Student: What surface does this minibinder cover on its target, a flavodoxin domain-containing protein from a Chloroflexota bacterium?

The target is MRRVLVVHASRHGGTAGIAEKIGAVLRADGVDAVVEPAARMPDPSDFDACVIGAGVYMGSWVKDGVDYLERYAPRLAGRPVWLFSSGPLPGSSKEAVDADDPYEGALGPAEGPGSGGRKKVEALSALFGPREHHVFQGAYDPKDPPKTISERLVRLMPASKDILPPGDFRDWDAIAAWAHRIASEVAQPVPLG

The 86-residue starting binder is MFDFKILSSPPSTREEFADQMIELRKLVKAAQNGGFDEVLNELLKGEASFKNKEETIRFFLSLGESGVLEEMSDEDFEEWIKKLRQ

In silico complex, binder last:
């Protein structure tokens, strides 16, 4: 049985839910899938393949996802790796999915701050050559407490109640279809080197 | 006083984005240092100047969830601003 590590990084759990669904579909397809948060730094060495995903805010992967790649990208070389990104907001995430741009931020330039920008993730990914970098829509739950003062300020503005409706915009059929393709690719015998 | 005119719509250039980040960081720092209610009241007044409320609110929420205005050091923020203007 092939073993696949599914790693996720998010601030509010939407990306974790995608990762759990991928893991469930892989297991249903006969793959031994283990789902772990990036912050736990799960070692990919014991797995035949990896799926690594992070939430994208302002054009940047969340820090835990970048940190995971910084630590483990060299060890991912020579094995199949898939990447995914998810946006936090309806509309912007849909546009990113439609445009096939894994780093599309809601409203800003393509480069994110610090280590989470598109160039950083692309450079780290070049060390292992991912088979695909897919983009999924996310979810918004205003009952999940704000993590920052900026977030708290915005949620208190009256206009935000009408503009930011709670909802789960994740396309579970698309996520499942993607995971089925991964399971099919992982199940195929690797040629002897 | 905060310049809500520069915040009235999402940026269309890297220079506009950098200018907005500088202004928004001032607001966040003021809110962190005991001025939360004052900053909120100023934002409520400035909302009337927003050219596209939906796009602007989504921009502010994404920015707030990123943590860049709160969590970056002054040194890292200034370096990021320099890169944006290049």
């Amino acid at each position: 049985m092939r073993r696949v590590l599914v790693v996720h990084a998010s601030r509010h759990g939407g990306t974790a839910g995608i990762a759990e669904k991928i893991g469930a579909v892989l297991r249903a397809d006969g793959v031994d899938a283990v789902v772990e948060p990036a912050a736990r730094m799960p070692d990919p060495s014991d797995f035949d393949a990896c799926v690594i995903g992070a939430g994208v805010y302002m054009g940047s992967w969340v820090k835990d996802g970048v940190d995971y790649l910084e630590r483990y990208a060299p060890r991912l070389a020579g094995r199949p790796v898939w990447l995914f990104s998810s946006g936090p907001l309806p509309g912007s995430s849909k546009e990113a999915v439609d445009a096939d741009d894994p780093y599309e931020g809601a409203l800003g330039p393509a480069e994110g701050p610090g280590s989470g920008g598109r160039k950083k993730v692309e450079a780290l990914s070049a060390l292992f050559g991912p088979r695909e970098h897919h983009v999924f829509q996310g979810a918004y739950d205003p009952k999940d407490p704000p993590k920052t003062i900026s977030e708290r300020l915005v949620r208190l503005m009256p206009a935000s109640k009408d503009i930011l409706p709670p909802g789960d915009f994740r396309d579970w059929d698309a996520i499942a279809a993607w995971a089925h393709r991964i399971a099919s690719e992982v199940a195929q015998p690797v040629p002897l080197g | 006083m905060f310049d809500f005119k520069i915040l009235s719509s999402p940026p269309s250039t890297r220079e506009e984005f950098a200018d907005q980040m500088i202004e928004l960081r001032k607001l966040v720092k003021a809110a962190q240092n005991g001025g939360f209610d004052e900053v909120l009241n100023e934002l409520l007044k400035g909302e009337a100047s927003f050219k596209n409320k939906e796009e602007t609110i989504r921009f502010f929420l994404s920015l707030g969830e990123s943590g860049v205005l709160e969590e970056m050091s002054d040194e890292d923020f200034e370096e990021w601003i320099k890169k944006l203007r290049q």

Tutor: It covers a largely hydrophobic, mostly helical stretch from target Thr148 to Leu164, plus loops carrying Arg11, Tyr57, Met58 and Leu89. The structures and binding effects here are all model predictions, so experiments might show something different. Each design is built on and compared with the reference, the best binder so far.

Student: Binder Glu47 touches target Met157, while binder Glu70 rests on target Thr148 and hydrogen-bonds to Ser150 and the backbone of Ile149 and Ser150. Is this binder improved by Glu47Asp + Glu70Ser?

Tutor: It appears not; predicted binding worsens sharply, and no reliable pose emerges. Serine may be too short to keep those hydrogen bonds, though either change could be responsible.

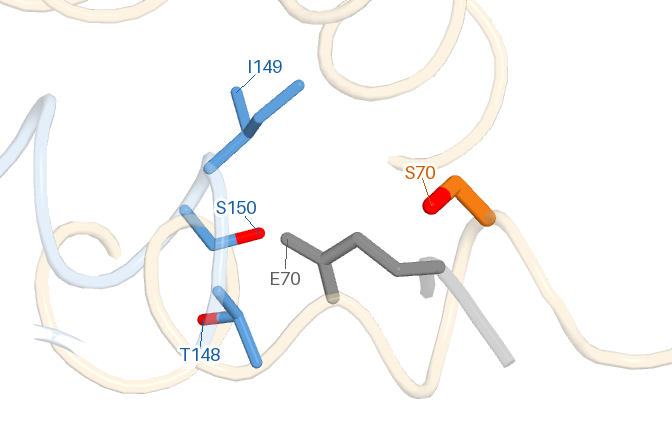
Glu70Ser is overlaid on the reference pose, with the old side chain gray, the new one orange, and target Thr148, Ile149 and Ser150 blue. The close-ups each come from a single predicted structure, whose polar contacts are dashed; the text follows the consensus of the predictions, so the two can differ.

Student: Binder Val39 sits against target Leu153, and binder Glu71 forms a salt bridge with target Arg11. Tighter or looser binding after Val39Ile + Glu71Tyr?

Tutor: Looser, by prediction, with the binder's placement uncertain. Tyrosine cannot supply the charge pair, and isoleucine might crowd its neighbors.

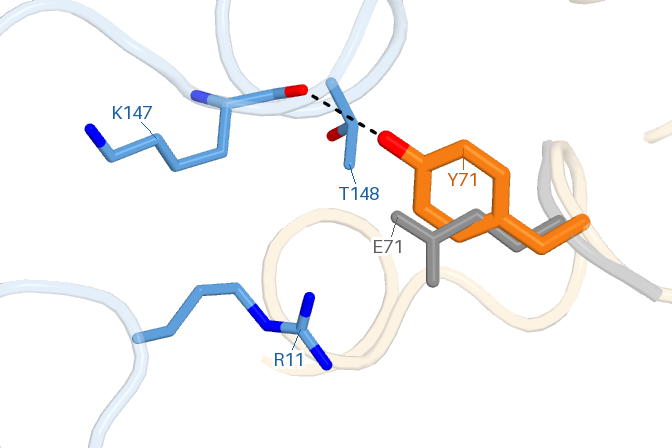
Glu71Tyr is shown with target Arg11, Lys147 and Thr148.

Student: Binder Leu43 also meets target Leu153, while binder Lys53 only grazes target Ile163. Should I prioritize Leu43His + Lys53Glu when choosing which binders to make?

Tutor: No, deprioritize it; computed binding falls. There is no dependable structure to inspect, but polar histidine plausibly suits the target's leucine poorly.

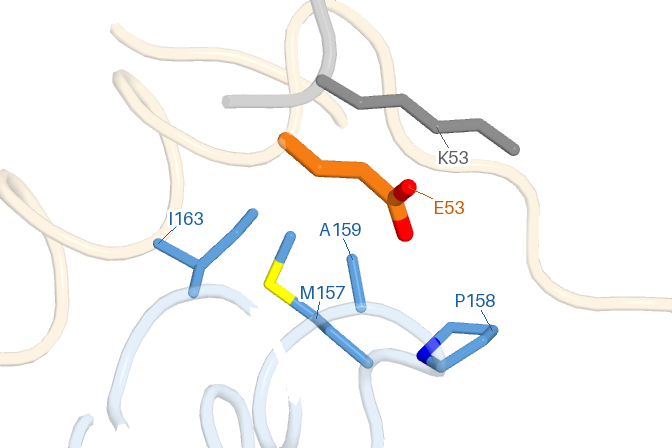
Lys53Glu is shown with target Met157, Pro158, Ala159 and Ile163.

Student: Would you expect Leu43Asp alone, at that same contact with target Leu153, to help this binder engage the target?

Tutor: No, it is expected to hinder engagement severely. The pose is unresolved, but the likely cost is burying a charge against a hydrophobic surface, away from water.

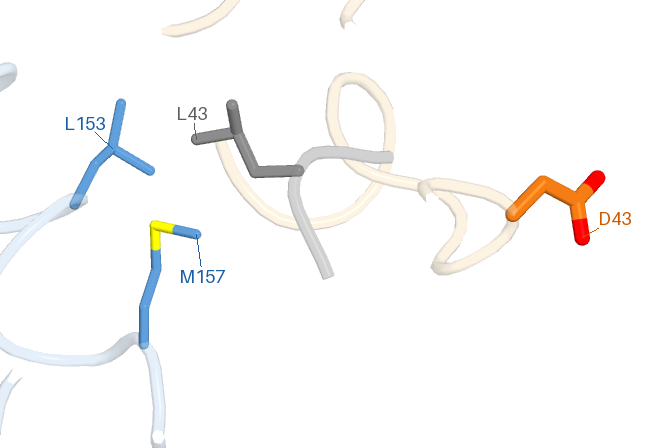
Leu43Asp is overlaid on the reference pose beside target Leu153 and Met157.

Student: Say we engineer Leu43Ile + Leu63Pro into the binder, where the leucines touch target Leu153 and Met58 respectively. Gain, loss, or no real change in binding?

Tutor: A predicted loss, with no trustworthy pose, so the starting binder remains the reference. Proline lacks the backbone hydrogen that helices rely on and may disrupt the binder's third helix, although isoleucine's shape could matter too.

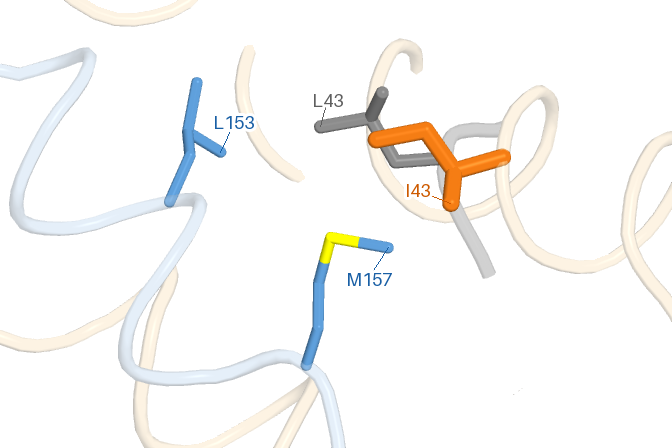
Leu43Ile is overlaid on the reference pose beside target Leu153 and Met157.

Student: Binder Glu65, in the third helix, lies against target His12, Tyr57 and Glu151, and its backbone hydrogen-bonds to target Arg11. Is the binder improved by Glu65Leu?

Tutor: It appears so in the predictions, and this becomes the reference. Leu65 keeps the backbone bond and contacts target Tyr57, Pro88 and Glu151. It probably helps by removing repulsion from Glu151 while offering nonpolar surface to the two rings.

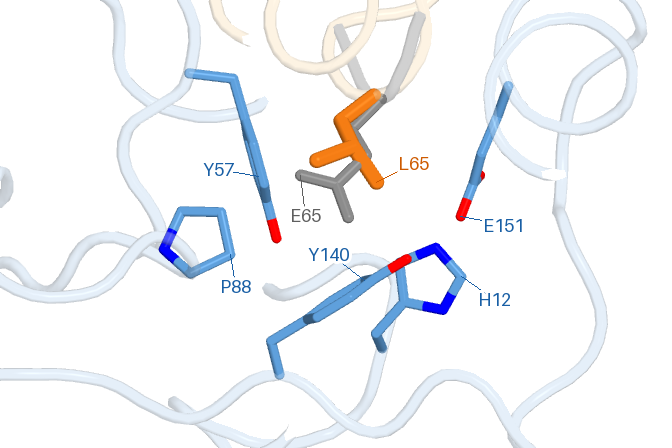
Glu65Leu is shown among target His12, Tyr57, Pro88, Tyr140 and Glu151.

Student: Here binder Phe17 brushes target Ala106, binder Leu84 rests on it, and binder Glu70 retains its hydrogen bonds. Tighter or looser after Phe17Gln + Glu70Asn + Leu84Trp?

Tutor: Much looser, as modelled, and the new contacts are uncertain. Shorter, neutral asparagine may fail to replace the glutamate, but its effect cannot be separated from the other changes.

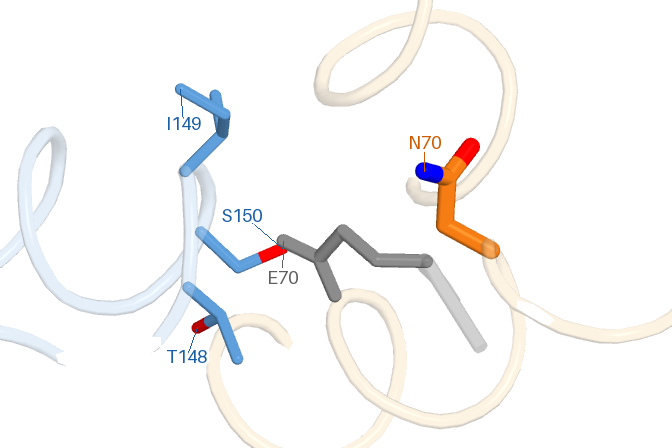
Glu70Asn is overlaid on the reference pose beside target Thr148, Ile149 and Ser150.

Student: Binder Ile57 contacts target Met157, Ser160 and Ile163. Binder Ser66 skims target Arg11, Tyr57 and Met58, and binder Lys83 has no consistent partner. Should I prioritize Ile57Met + Ser66Ile + Lys83Glu?

Tutor: No; predicted binding falls steeply, leaving no clear pose. Isoleucine might be too bulky at position 66, but there are no contacts to settle the cause.

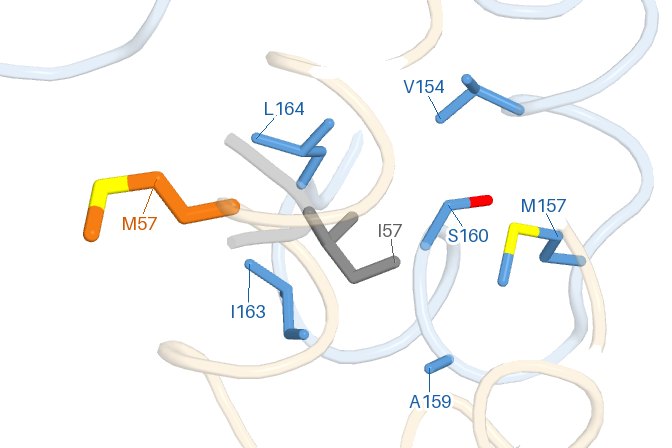
Ile57Met is overlaid on the reference pose near target Val154, Met157, Ser160 and Ile163.

Student: Would you expect Glu71Asp, at the salt bridge to target Arg11, to help engagement?

Tutor: No, modelled engagement seems essentially unaffected, and the reference keeps Glu71. Aspartate still makes the bridge, suggesting that this binder loop accommodates either length of acid.

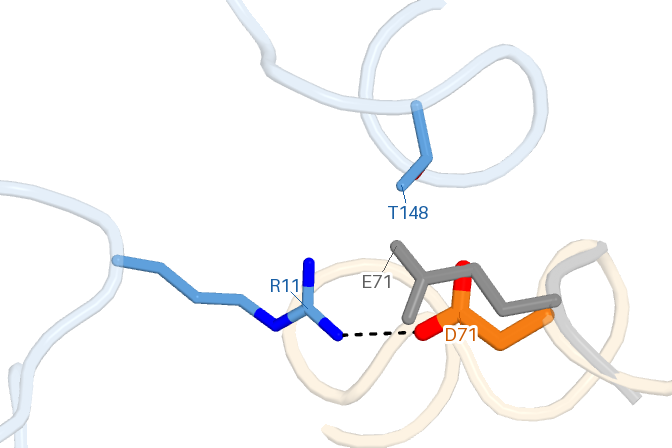
Glu71Asp is shown with target Arg11 and Thr148.

Student: In the binder's third helix, Phe60 touches target Val154 and Ser62 touches target Met58. Say we introduce Phe60Trp + Ser62Asp. Gain, loss, or no real change?

Tutor: A predicted gain, and both enter the reference. Trp60 reaches target Met157 as well as Val154. Asp62 contacts target Tyr57 and Met58 and hydrogen-bonds to the Met58 backbone, while binder Leu65 picks up target His12 and Tyr140. The broader ring, the new bond or both could account for it.

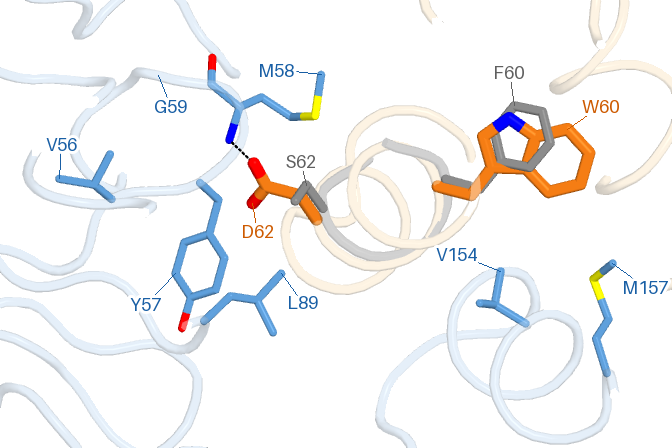
Phe60Trp + Ser62Asp is shown with target Tyr57, Met58, Leu89, Val154 and Met157.

Student: So binder Leu65 now nestles among target His12, Tyr57, Pro88, Tyr140 and Glu151, while binder Glu70 still bonds to target Ile149 and Ser150. Is the binder improved by Leu65Glu + Glu70Ala?

Tutor: It appears not; computed binding is far worse, without a credible pose. This probably restores the repulsion from target Glu151, and alanine has no side-chain hydrogen bonds to offer.

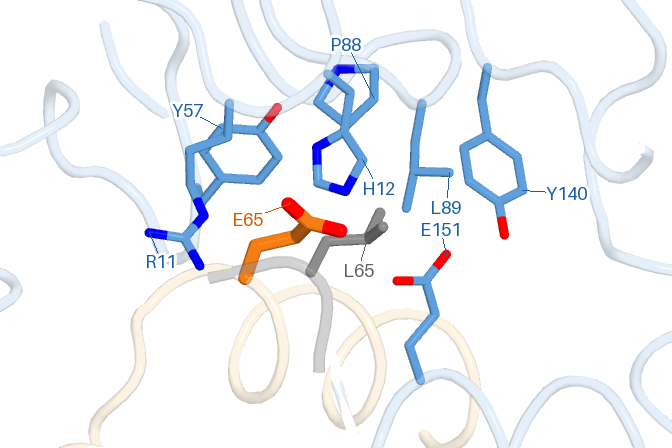
Leu65Glu is overlaid on the reference pose among target His12, Tyr57, Pro88, Tyr140 and Glu151.

Student: Binder Phe36 covers target Ile149, Arg152, Leu153 and Leu156, and binder Ile57 meets target Met157, Ala159, Ser160 and Ile163. Tighter or looser after Phe36Met + Ile57Met?

Tutor: Tighter, by prediction, making this the reference. Met36 retains only target Arg152 and Leu153, binder Met57 keeps the isoleucine's partners, and nearby contacts shift both ways, so the contacts do not explain the gain. Still, methionine at binder position 57 is evidently acceptable here, despite the earlier loss alongside Ser66Ile + Lys83Glu.

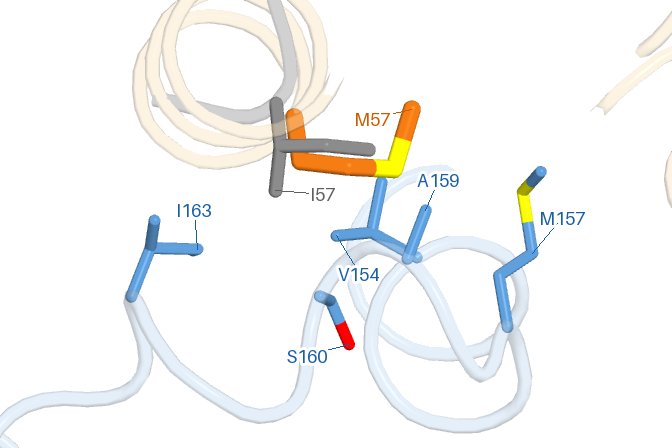
Ile57Met is shown with target Val154, Met157, Ala159, Ser160 and Ile163.

Student: Along the binder's second helix, Met36 touches target Arg152 and Leu153, Leu40 touches target Leu156, and Glu47 meets target Met157 and Ala159, bonding to the latter's backbone. Should I prioritize Met36Phe + Leu40Phe + Glu47Tyr?

Tutor: Yes, prioritize it; predicted binding rises, and all three join the reference. Phe36 recovers target Ile149 and Leu156, Phe40 spans target Leu153, Leu156 and Met157, and Tyr47 keeps the glutamate's partners without the hydrogen bond. Together the rings probably cover this hydrophobic stretch more fully.

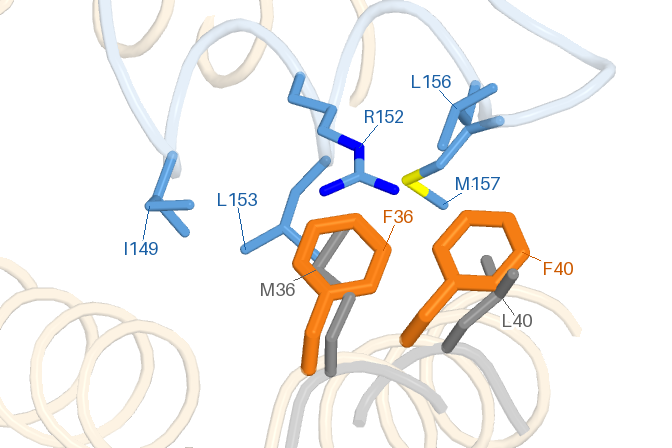
Met36Phe + Leu40Phe is shown with target Ile149, Arg152, Leu153, Leu156 and Met157.

Student: Binder Glu54, in the third helix, leans on target Ile163. Would you expect Glu54Leu to help engagement?

Tutor: No, the prediction is that it hinders engagement greatly. Leu54 meets target Asp162 instead, and binder Val39 and Tyr47 lose target Leu153 and Ala159 respectively. A greasy side chain may be poorly suited beside that acid, though this hardly explains so large a drop.

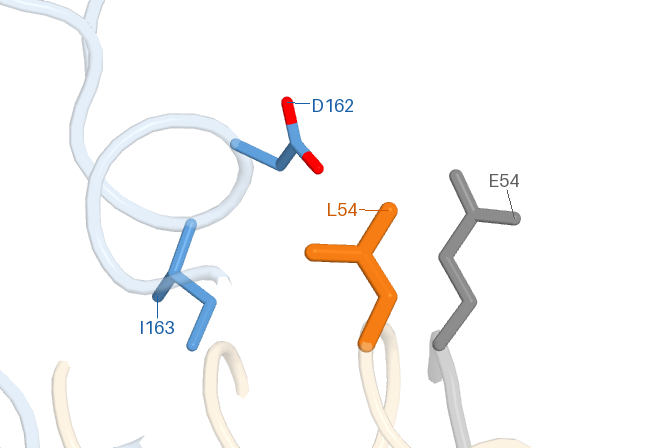
Glu54Leu is shown with target Asp162 and Ile163.

Student: Binder Phe17 now lies on target Met58 and Leu107, and binder Met72 on target Pro113. Say we make Phe17Ser + Met72Asn. Gain, loss, or no real change?

Tutor: A large computed loss. Ser17 gives up both partners for contact with target Ala106 and a hydrogen bond to its backbone, while Asn72 stays on target Pro113. The bond presumably cannot repay the hydrophobic surface removed by the pair.

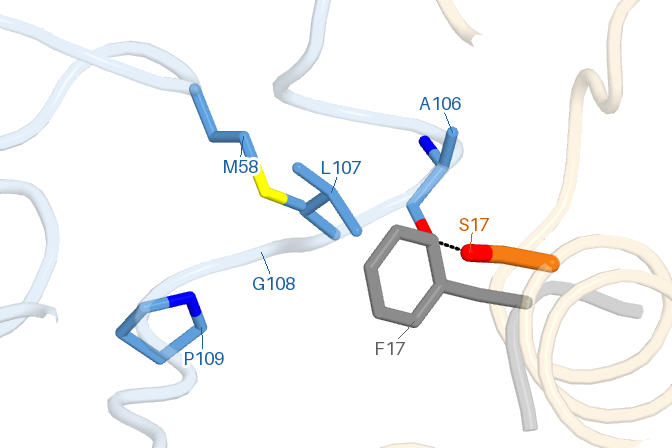
Phe17Ser is shown with target Met58, Ala106 and Leu107.

Student: Binder Leu63 contacts target Met58, while binder Ser66 touches target Tyr57 and bonds through its own backbone to target Arg11. Is the binder improved by Leu63Tyr + Ser66Ala?

Tutor: It appears not; modelled binding worsens greatly, and the binder shifts position. Tyr63 hydrogen-bonds to target Asp101 and lies against Tyr103 and Leu107, while Ala66 merely grazes target Ser150. Binder positions 17 and 63 both lose target Met58, so the new contacts seem to come at the expense of more useful ones.

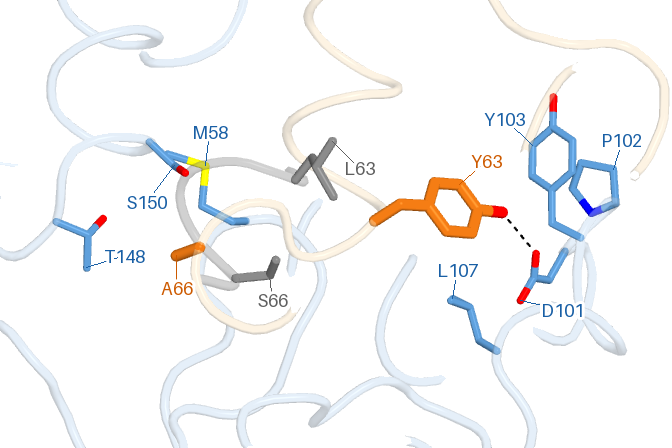
Leu63Tyr + Ser66Ala is shown with target Met58, Asp101, Tyr103, Leu107 and Ser150, with the reference overlaid on the new pose.

Student: Which design comes out best overall?

Tutor: The reference carrying Leu40Phe + Glu47Tyr + Ile57Met + Phe60Trp + Ser62Asp + Glu65Leu, with position 36 back to phenylalanine. It is predicted to bind far better than the start, through a confidently modelled interface.

Its sequence is MFDFKILSSPPSTREEFADQMIELRKLVKAAQNGGFDEVFNELLKGYASFKNKEETMRFWLDLGLSGVLEEMSDEDFEEWIKKLRQ

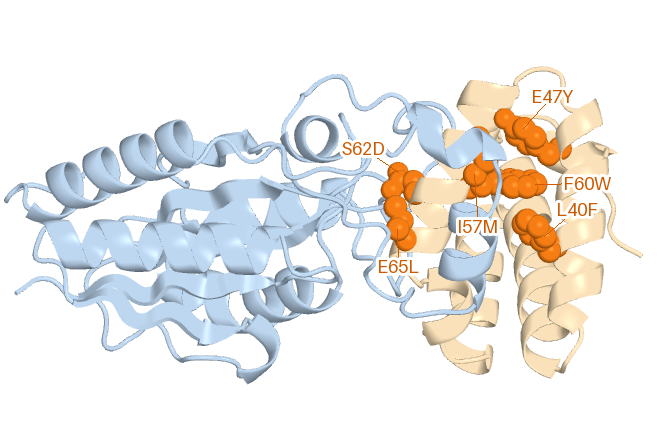
The whole final complex shows the target in pale blue and the binder in pale orange, with side chains that differ from the start as orange spheres.

Student: What does this target want from a binder?

Tutor: The predictions favor broad hydrophobic cover from target Ile149 to Leu164, supplied by aromatic rings at binder positions 36, 40, 47 and 60, with Leu43 and Met57 alongside. They also favor keeping binder Phe17 and Leu63 on target Met58. The clearest single gain is leucine at binder position 65, replacing an acid beside target Glu151.

Among polar contacts, they favor binder Asp62 bonding to the target's Met58 backbone, binder Glu70 bonding to target Thr148 through Ser150, and either acid at binder position 71 facing target Arg11. They argue directly against aspartate at binder position 43 and leucine at 54. Shortening Glu70, making position 17 polar, or putting proline or tyrosine at 63 also looks unfavorable, though those lessons, like most of the gains, rest on changes made together.